# Side-chain swaps in a minibinder against an MBL fold metallo-hydrolase

The target was an MBL fold metallo-hydrolase from Segatella copri.

Target sequence: MRIMKLTYIFHSGFAVETQSCVLVFDYWMDPADCMPVILSKGKPVYVLVSHFHEDHFSREIFSWRKRYPQTSFTYILSKDIIRHHRCQKVEADVLMVKGKSWCDKNIKIVAAGSNDSGVSWIVEVAGKRIFHAGDHSRTSKARDTTKL

Starting binder: EKKLNLDDYDSWILIQQEKDGKKTYFFLAIRKISGKKTKKKRVKIFLGNGKVLEADVDIDPNTTVTITISDDDTFEESEDFKKIVEEVEKIFQ

Backbone model:
């Protein structure tokens, strides 16, 4: 039996803890101070950022390598974050655009399209599939229904 | 009786797992409750054991939500939840 913990951090930020690794989606802020416990357990951490907007991304994620030196971090960023100058290309381990997939020994990810410049995430990990919308507000299916 | 609508949520995550060819889903979604004097958000959780929780959660800086999901969790789908799953699958396909 495998156990997975799903934690809401703040805004669009979520963490998923599996037996083999940790996923962190769209981290911005951690008002409840839940991240130190999650990030310090020694599992590989994958940080996925879907979109350049402020409430989906904080440069704080890059400080985590120094703050948690026993933990490996892989930064998986939508290319629109570079395009909007929120970080430099060398700060990303993996750059993702709509339609691209990437994998390693722990996870497989696919960047799905959105109605915006970012991506949405499909992640396969620990025998499960995880969907995270990013900035996928769709009132939407129709455009003129862009608000509600 | 309010219909479940994906557009009512500021953020969400859906987890799909499969056992013996049968898919089950867990859905965590956050919505801000309107009001001048509160920053609470309503959390709706569809658990793999068929339980749906909806609660007002005070999600000012000191509040978080954690759920535990097991491979053995089973799932009974409501019609509202089936619509959510269909909407999510459309977004990603």
């Amino acid at each position: 039996m495998r156990i997975m913990k799903l934690t809401y951090i703040f805004h669009s930020g979520f963490a998923v803890e599996t037996q083999s690794c940790v996923l962190v989606f769209d981290y911005w802020m951690d008002p409840a101070d839940c991240m130190p416990v999650i990030l310090s357990k020694g599992k590989p951490v994958y940080v996925l950022v879907s979109h350049f907007h402020e409430d989906h991304f904080s440069r704080e994620i890059f400080s985590w390598r120094k703050r948690y030196p026993q933990t490996s971090f892989t930064y998986i960023l939508s290319k629109d974050i570079i395009r909007h100058h929120r970080c430099q290309k060398v700060e990303a381990d993996v750059l993702m655009v709509k339609g691209k997939s990437w994998c390693d020994k722990n996870i497989k990810i696919v960047a799905a399209g959105s109605n915006d410049s970012g991506v949405s995430w499909i992640v396969e990990v620990a025998g499960k599939r995880i969907f995270h919308a990013g900035d996928h507000s769709r009132t939407s299916k129709a455009r003129d229904t862009t608000k509600l | 009786e309010k219909k479940l609508n994906l557009d009512d949520y500021d953020s969400w995550i859906l987890i799909q797992q499969e056992k013996d060819g049968k898919k089950t889903y867990f859905f965590l979604a956050i919505r801000k409750i309107s009001g001048k004097k509160t920053k609470k958000k309503r959390v709706k959780i569809f658990l793999g054991n068929g339980k749906v929780l909806e609660a007002d959660v005070d999600i000012d800086p000191n509040t978080t939500v954690t759920i535990t999901i097991s491979d053995d969790d089973t799932f009974e789908e409501s019609e509202d939840f089936k619509k959510i799953v269909e909407e999510v699958e459309k977004i990603f396909q």

All structures, and all verdicts on whether binding rose, fell or held, came from computation rather than measurement.

## 1. I15F, Q17Y, V65S

In the binder's first strand, I15 lay against target M4, L6, K128 and I130, and Q17 against K128. In its fifth strand, V65 paired backbones with target Y8.

The predicted effect was strongly negative. The variant could not be placed reliably, so no contacts explained the loss, though a ring may have been too bulky at position 15.

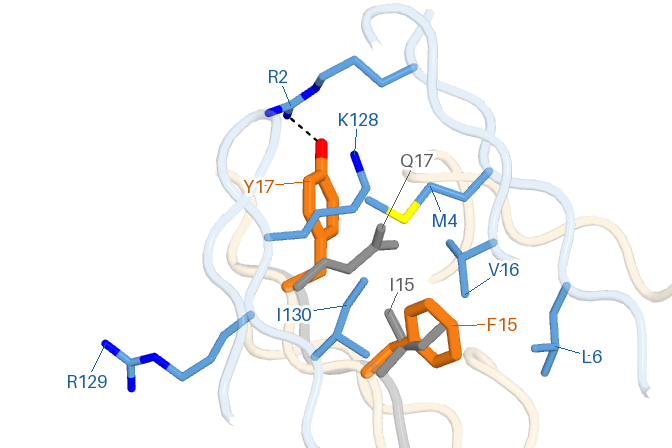
I15F and Q17Y near target M4, L6, K128 and I130, with old side chains gray, new ones orange and target residues blue. In every panel, a dashed line is a polar contact in that particular model; the text goes by what most predictions agree on, which may be fewer bonds.

## 2. L28I, D71N

Binder L28, in the second strand, touched target L6 and F14. Loop residue D71 met target R2 through backbone and side chain and formed a salt bridge with K128.

This pair had a negative predicted effect. I28 no longer reached F14, and N71 reduced the salt bridge to a hydrogen bond. Either loss could have mattered.

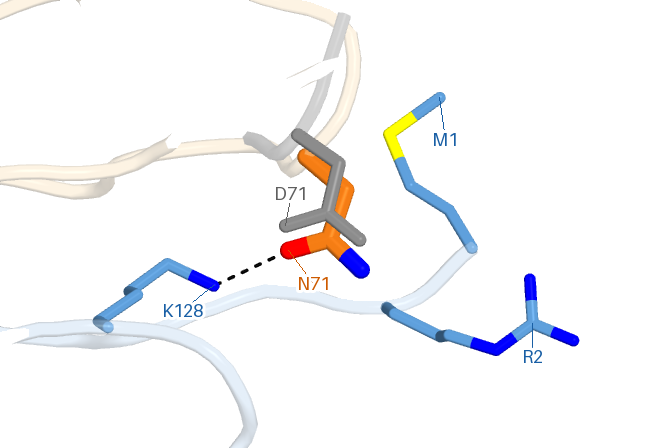
D71N beside target M1, R2 and K128.

## 3. D10Y, L14S, T64S

Binder D10 grazed target S12, while L14 both paired backbones with target F131 and rested against it. Binder T64 hydrogen-bonded to the target Y8 backbone and touched A32.

The prediction came out negative. Y10 reached target H11, but S14 kept only its backbone bond and S64 made little contact. Trimming those two side chains probably cost more than the tyrosine added.

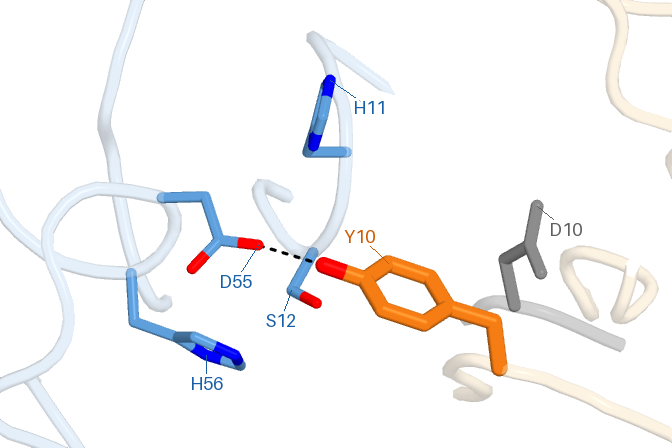
D10Y near target H11, S12, D55 and H56.

## 4. Y9F, D10K

Binder Y9, in a loop, had no consistent target contact, and D10 only brushed target S12.

The predicted effect was positive, and this variant became the incumbent. K10 hydrogen-bonded to target H11, while F9 skimmed H136. A positive charge plausibly suited the neighborhood of target D55 better than a negative one, although neither swap was tested alone.

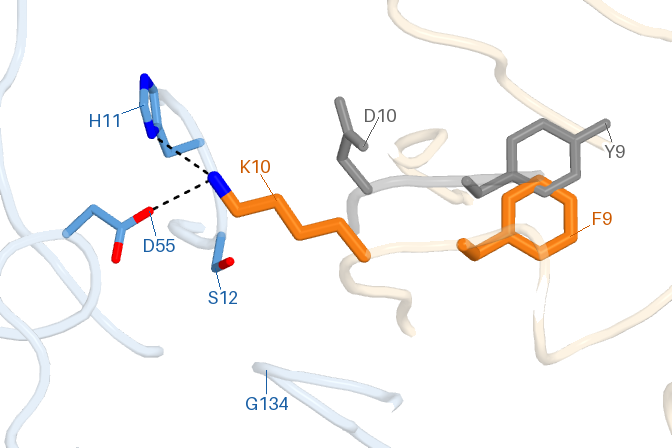
D10K and Y9F with target H11, S12, D55 and G134.

## 5. F9V, I15M, E87R

Binder F9 lightly touched target H136, and I15 sat against M4, L6 and I130. E87, in the binder's helix, had no steady partner.

Together these had a large negative predicted effect. R87 gained a salt bridge to target D144, but M15 lost target L6, V9 made no lasting contact, and binder K10 and T64 lost hydrogen bonds. Flexible methionine may have filled the hydrophobic site less well than isoleucine.

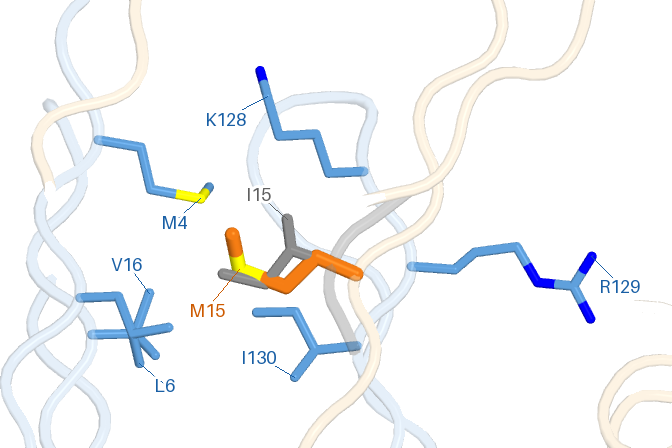
I15M among target M4, L6, V16 and I130.

## 6. L28M, T63V

Binder L28 contacted target L6, Y8 and F14, while loop residue T63 grazed Y8 and I9.

The predicted effect was neutral, so the incumbent stayed. M28 covered the same patch and V63 remained peripheral, consistent with little change.

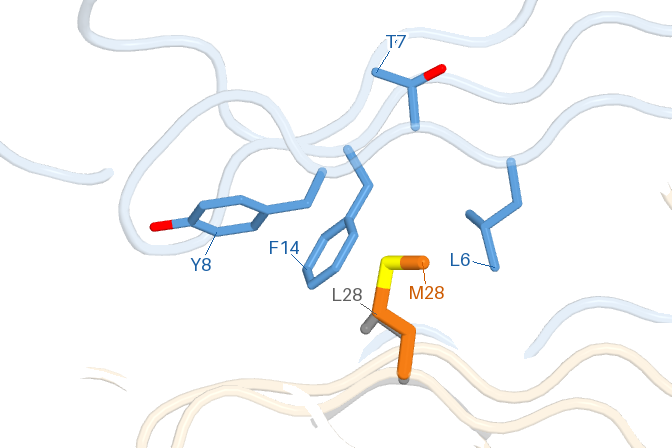
L28M facing target L6, Y8 and F14.

## 7. D7S, W12V, L28M

Binder D7 and W12 each hydrogen-bonded to target H136, and W12 also leaned on F131 and A133. Binder L28 touched target L6, Y8 and F14.

Here the predicted effect was positive, and all three swaps were kept. The side-chain bonds to H136 disappeared, but V12 paired backbones with target A133, and binder L6 reached target F131. M28 kept leucine's partners. Replacing bulky tryptophan with strand-favoring valine may have let the strands pair further, though that swap was not isolated.

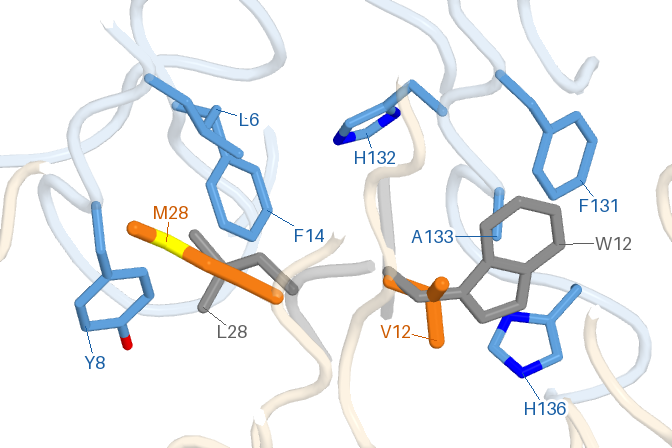
W12V and L28M with target L6, Y8, F14, F131, A133 and H136.

## 8. L6Y, I30L, I69Y

Binder L6 rested on target F131 and H136, and I30, in the second strand, on Y8 and F14. Binder I69 paired backbones with target M4.

The effect on predicted binding was sharply negative. Y6 and L30 kept the old contacts, while Y69 added side-chain contact with target M4 and L6, and binder I67 lost target L6. Crowding was possible, but the contacts did not explain so large a drop.

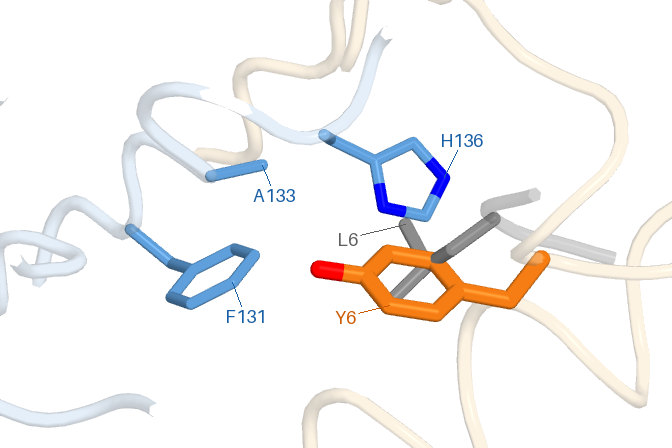
L6Y beside target F131, A133 and H136.

## 9. I33V, T64A

Binder I33 had no regular contact, and T64 now only skimmed target T7, A32 and C34.

Predicted binding was essentially unchanged, and neither swap was kept. V33 stayed clear of the target and A64 touched target C34. Both positions apparently contributed little in this incumbent.

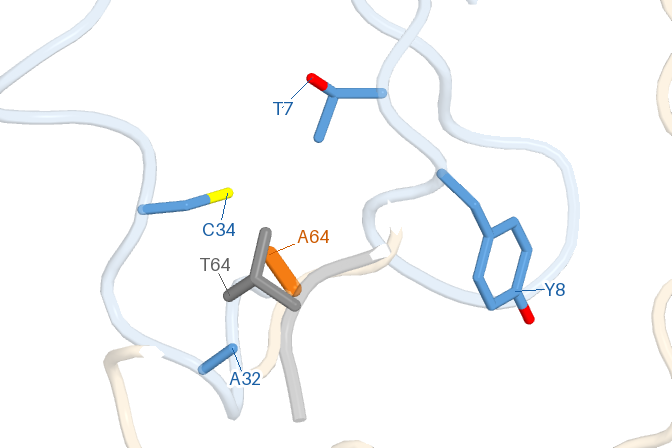
T64A near target T7, Y8, A32 and C34.

## 10. M28L, D71S

Binder M28 lay against target L6, Y8 and F14. D71 contacted target R2 and was salt-bridged to K128.

A strongly negative effect was predicted. L28 kept the same partners, although binder L6, I30 and I45 each lost an aromatic contact. S71 bonded to the target R2 backbone but had no salt bridge. Since leucine and methionine had looked interchangeable in variant 6, the lost charge was the likelier cause.

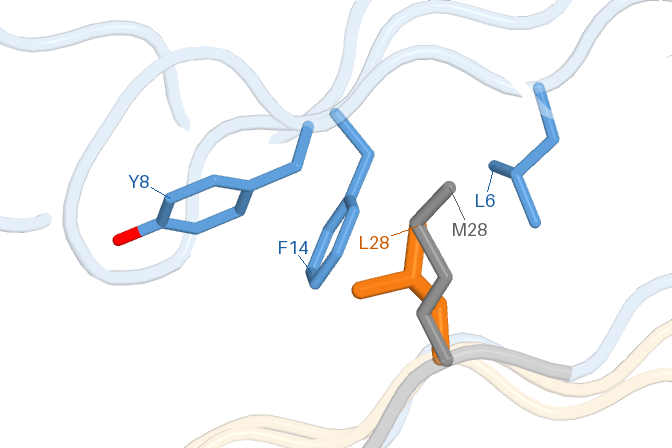
M28L against target L6, Y8 and F14.

## 11. K10E, I15R, D72G

In the incumbent, K10 touched target H11 and formed a salt bridge with D55. Binder I15 contacted target M4, L6, K128 and I130, and D72 touched M1.

The predicted effect was heavily negative, and no dependable binding arrangement emerged. Glutamate could have repelled target D55, and arginine would have brought charge into a largely hydrophobic site.

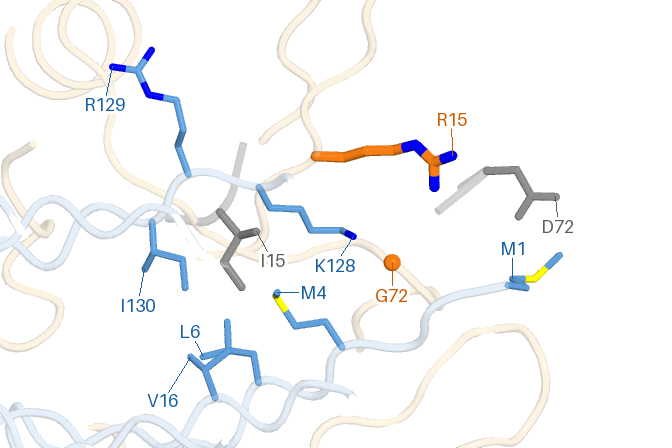
I15R and D72G, laid onto the earlier design's pose, near target M1, M4, L6, K128 and I130.

## 12. K10L, I30R, T66R

Binder K10 engaged target H11 and D55, and I30 met Y8 and F14. Binder T66 touched target K5 and hydrogen-bonded to T7.

This variant's predicted effect was very negative. The binder shifted, and its I67 paired with target Y8 instead of L6, displacing V65 from that role. L10 lost the salt bridge, R30 traded target F14 for H11, and R66 bonded to the backbone of target A32 and D33. The long, charged arginines may have been incompatible with the original strand register.

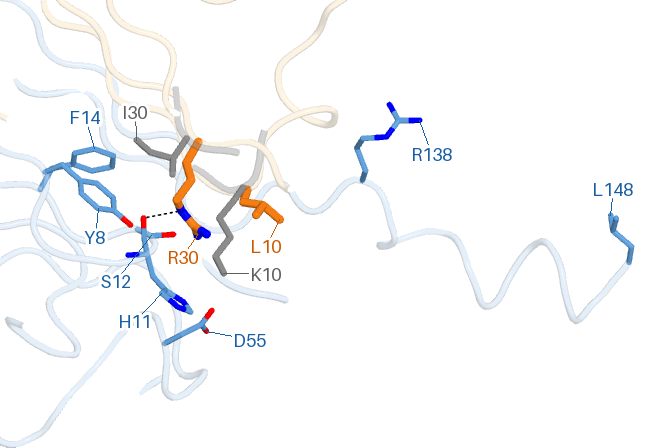
I30R and K10L near target Y8, H11, F14 and D55.

## 13. I30V, K32I

In the binder's second strand, I30 contacted target Y8 and F14, while K32 only brushed H11.

The predicted effect was positive, making this the incumbent. V30 kept both aromatic partners, I32 settled against target H11, and binder T64 reached target C34. Compact, branched hydrophobic residues probably suited both the strand and the rings facing it.

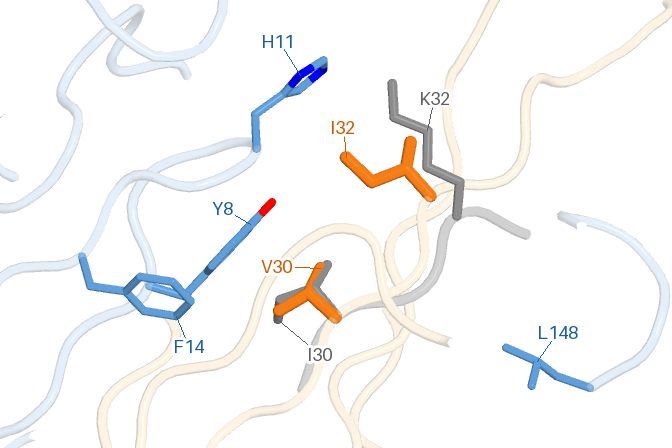
I30V and K32I with target Y8, H11 and F14.

## 14. K19V, V43L, T63V

Binder K19 had no steady partner, V43 in the third strand touched target Y8, and T63 grazed A32.

These swaps were carried forward, their predicted effect being positive. V19 stayed off the target, L43 kept Y8, and V63 skimmed Y8 and I9. Elsewhere, binder I15 reached target V16, P61 reached P31, and T64 regained its bond to the Y8 backbone. The binder may have seated more snugly, but no single swap clearly accounted for it.

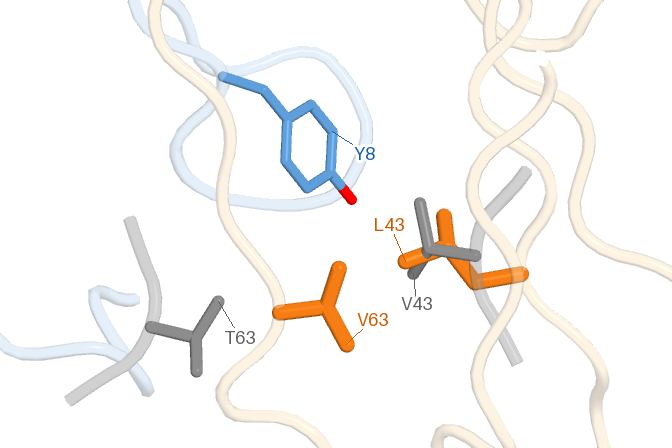
V43L beside target Y8.

## 15. Q16W, M28I

Binder Q16 paired backbones with target R129, and M28 spanned target L6, Y8 and F14.

The predicted effect was large and negative. W16 added contact with target R129 and F131, but I28 lost steady contact altogether, and binder V30 lost target F14. As in variant 2, isoleucine seemed unable to reach as far as leucine or methionine, though tryptophan may have shared the blame.

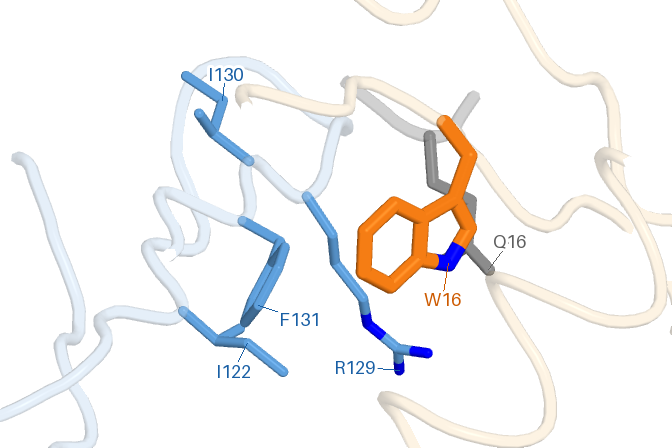
Q16W near target I122, R129, I130 and F131.

## 16. S7N, I15Q, T66W

Binder S7 grazed target H136 and S137, and I15 nestled among M4, L6, V16, K128 and I130. Binder T66 met target K5 and T7.

The prediction was severely negative, with no trustworthy model of the complex. Burying polar glutamine at position 15 was a plausible cause, as was the bulk of W66.

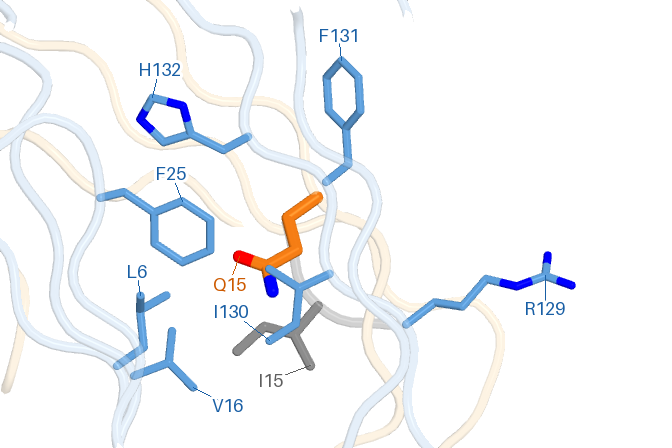
I15Q, laid onto the earlier design's pose, near target L6, V16, F25 and I130.

## 17. F9Y, S11P, D72N

Binder F9 skimmed target S137, and D72 touched M1. In the first strand, binder S11 hydrogen-bonded to the target H11 backbone and contacted S12 and F14.

Again the predicted effect was strongly negative. The binder moved: P11 lay against target A133, Y9 grazed R138, and N72 kept M1. Binder L6 and K10 lost contacts too. Proline, unable to donate a hydrogen bond, probably disrupted the start of the strand.

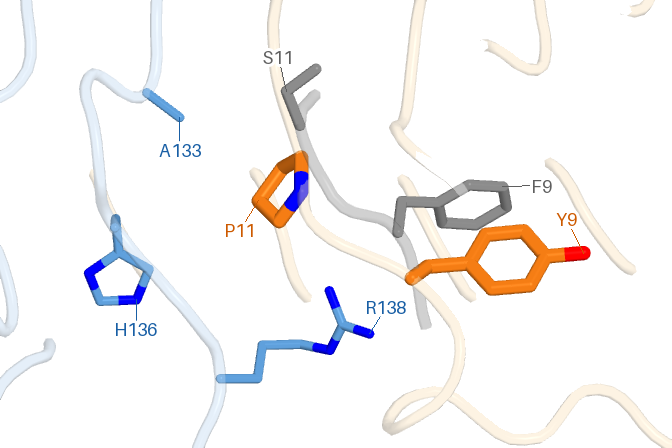
S11P and F9Y near target A133, H136 and R138, with the old binder laid onto the new pose.

## 18. Q16Y, T68N, D80E

Binder Q16 paired backbones with target R129, T68 in the fifth strand touched I3, and helix residue D80 had no consistent contact.

The predicted effect was negative. Y16 added side-chain contact with target R129, N68 kept I3, and E80 stayed clear, while binder T64 lost target C34 and T66 lost K5. Asparagine's weaker preference for strands may have loosened this edge.

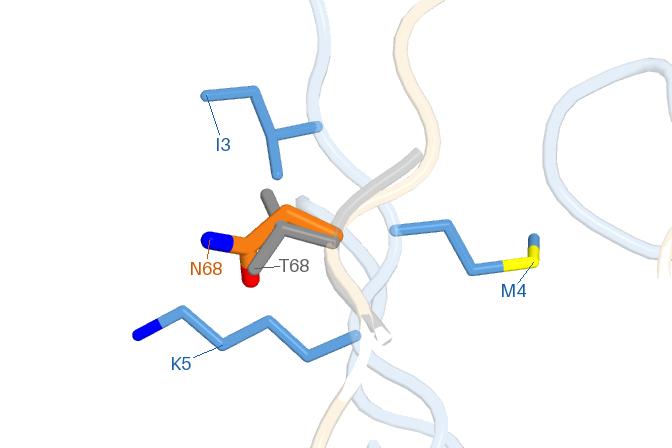
T68N beside target I3, M4 and K5.

## The final design and what this target wanted

The best design was variant 14, carrying D7S, Y9F, D10K, W12V, K19V, L28M, I30V, K32I, V43L and T63V. It was predicted to bind far better than the start, with a confidently modelled interface.

Final binder: EKKLNLSDFKSVILIQQEVDGKKTYFFMAVRIISGKKTKKKRLKIFLGNGKVLEADVDIDPNVTVTITISDDDTFEESEDFKKIVEEVEKIFQ

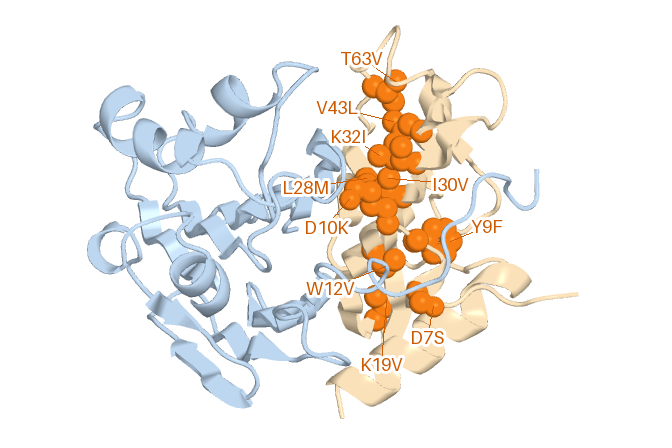
The final complex, with the target pale blue, the binder pale orange and side chains that differ from the start as orange spheres.

The predictions favored a binder that paired with two target strands: binder positions 12, 14 and 16 with target A133, F131 and R129, and positions 65, 67, 69 and 71 with target Y8, L6, M4 and R2.

Between those strands they favored hydrophobic side chains of the right shape. Binder I13 and I15 covered the surface around target L6 and I130, and every variant that replaced I15 fared far worse, though always alongside other swaps. Position 28 suited methionine or leucine, while V30, I32 and L43 met the rings of target Y8, F14 and H11. Binder L6, V88, I91 and F92 gathered around target F131.

At the edges, the models favored lysine at binder position 10 for target D55, aspartate at 71 for target R2 and K128, and small hydrogen-bonding residues at 11 and 66. They argued against proline at 11, isoleucine at 28, arginine at 30, bulky residues at 16, 66 and 69, and removing the charges at 10 and 71. Extra contacts did not rescue variants that disturbed the hydrophobic center or the strand pairing.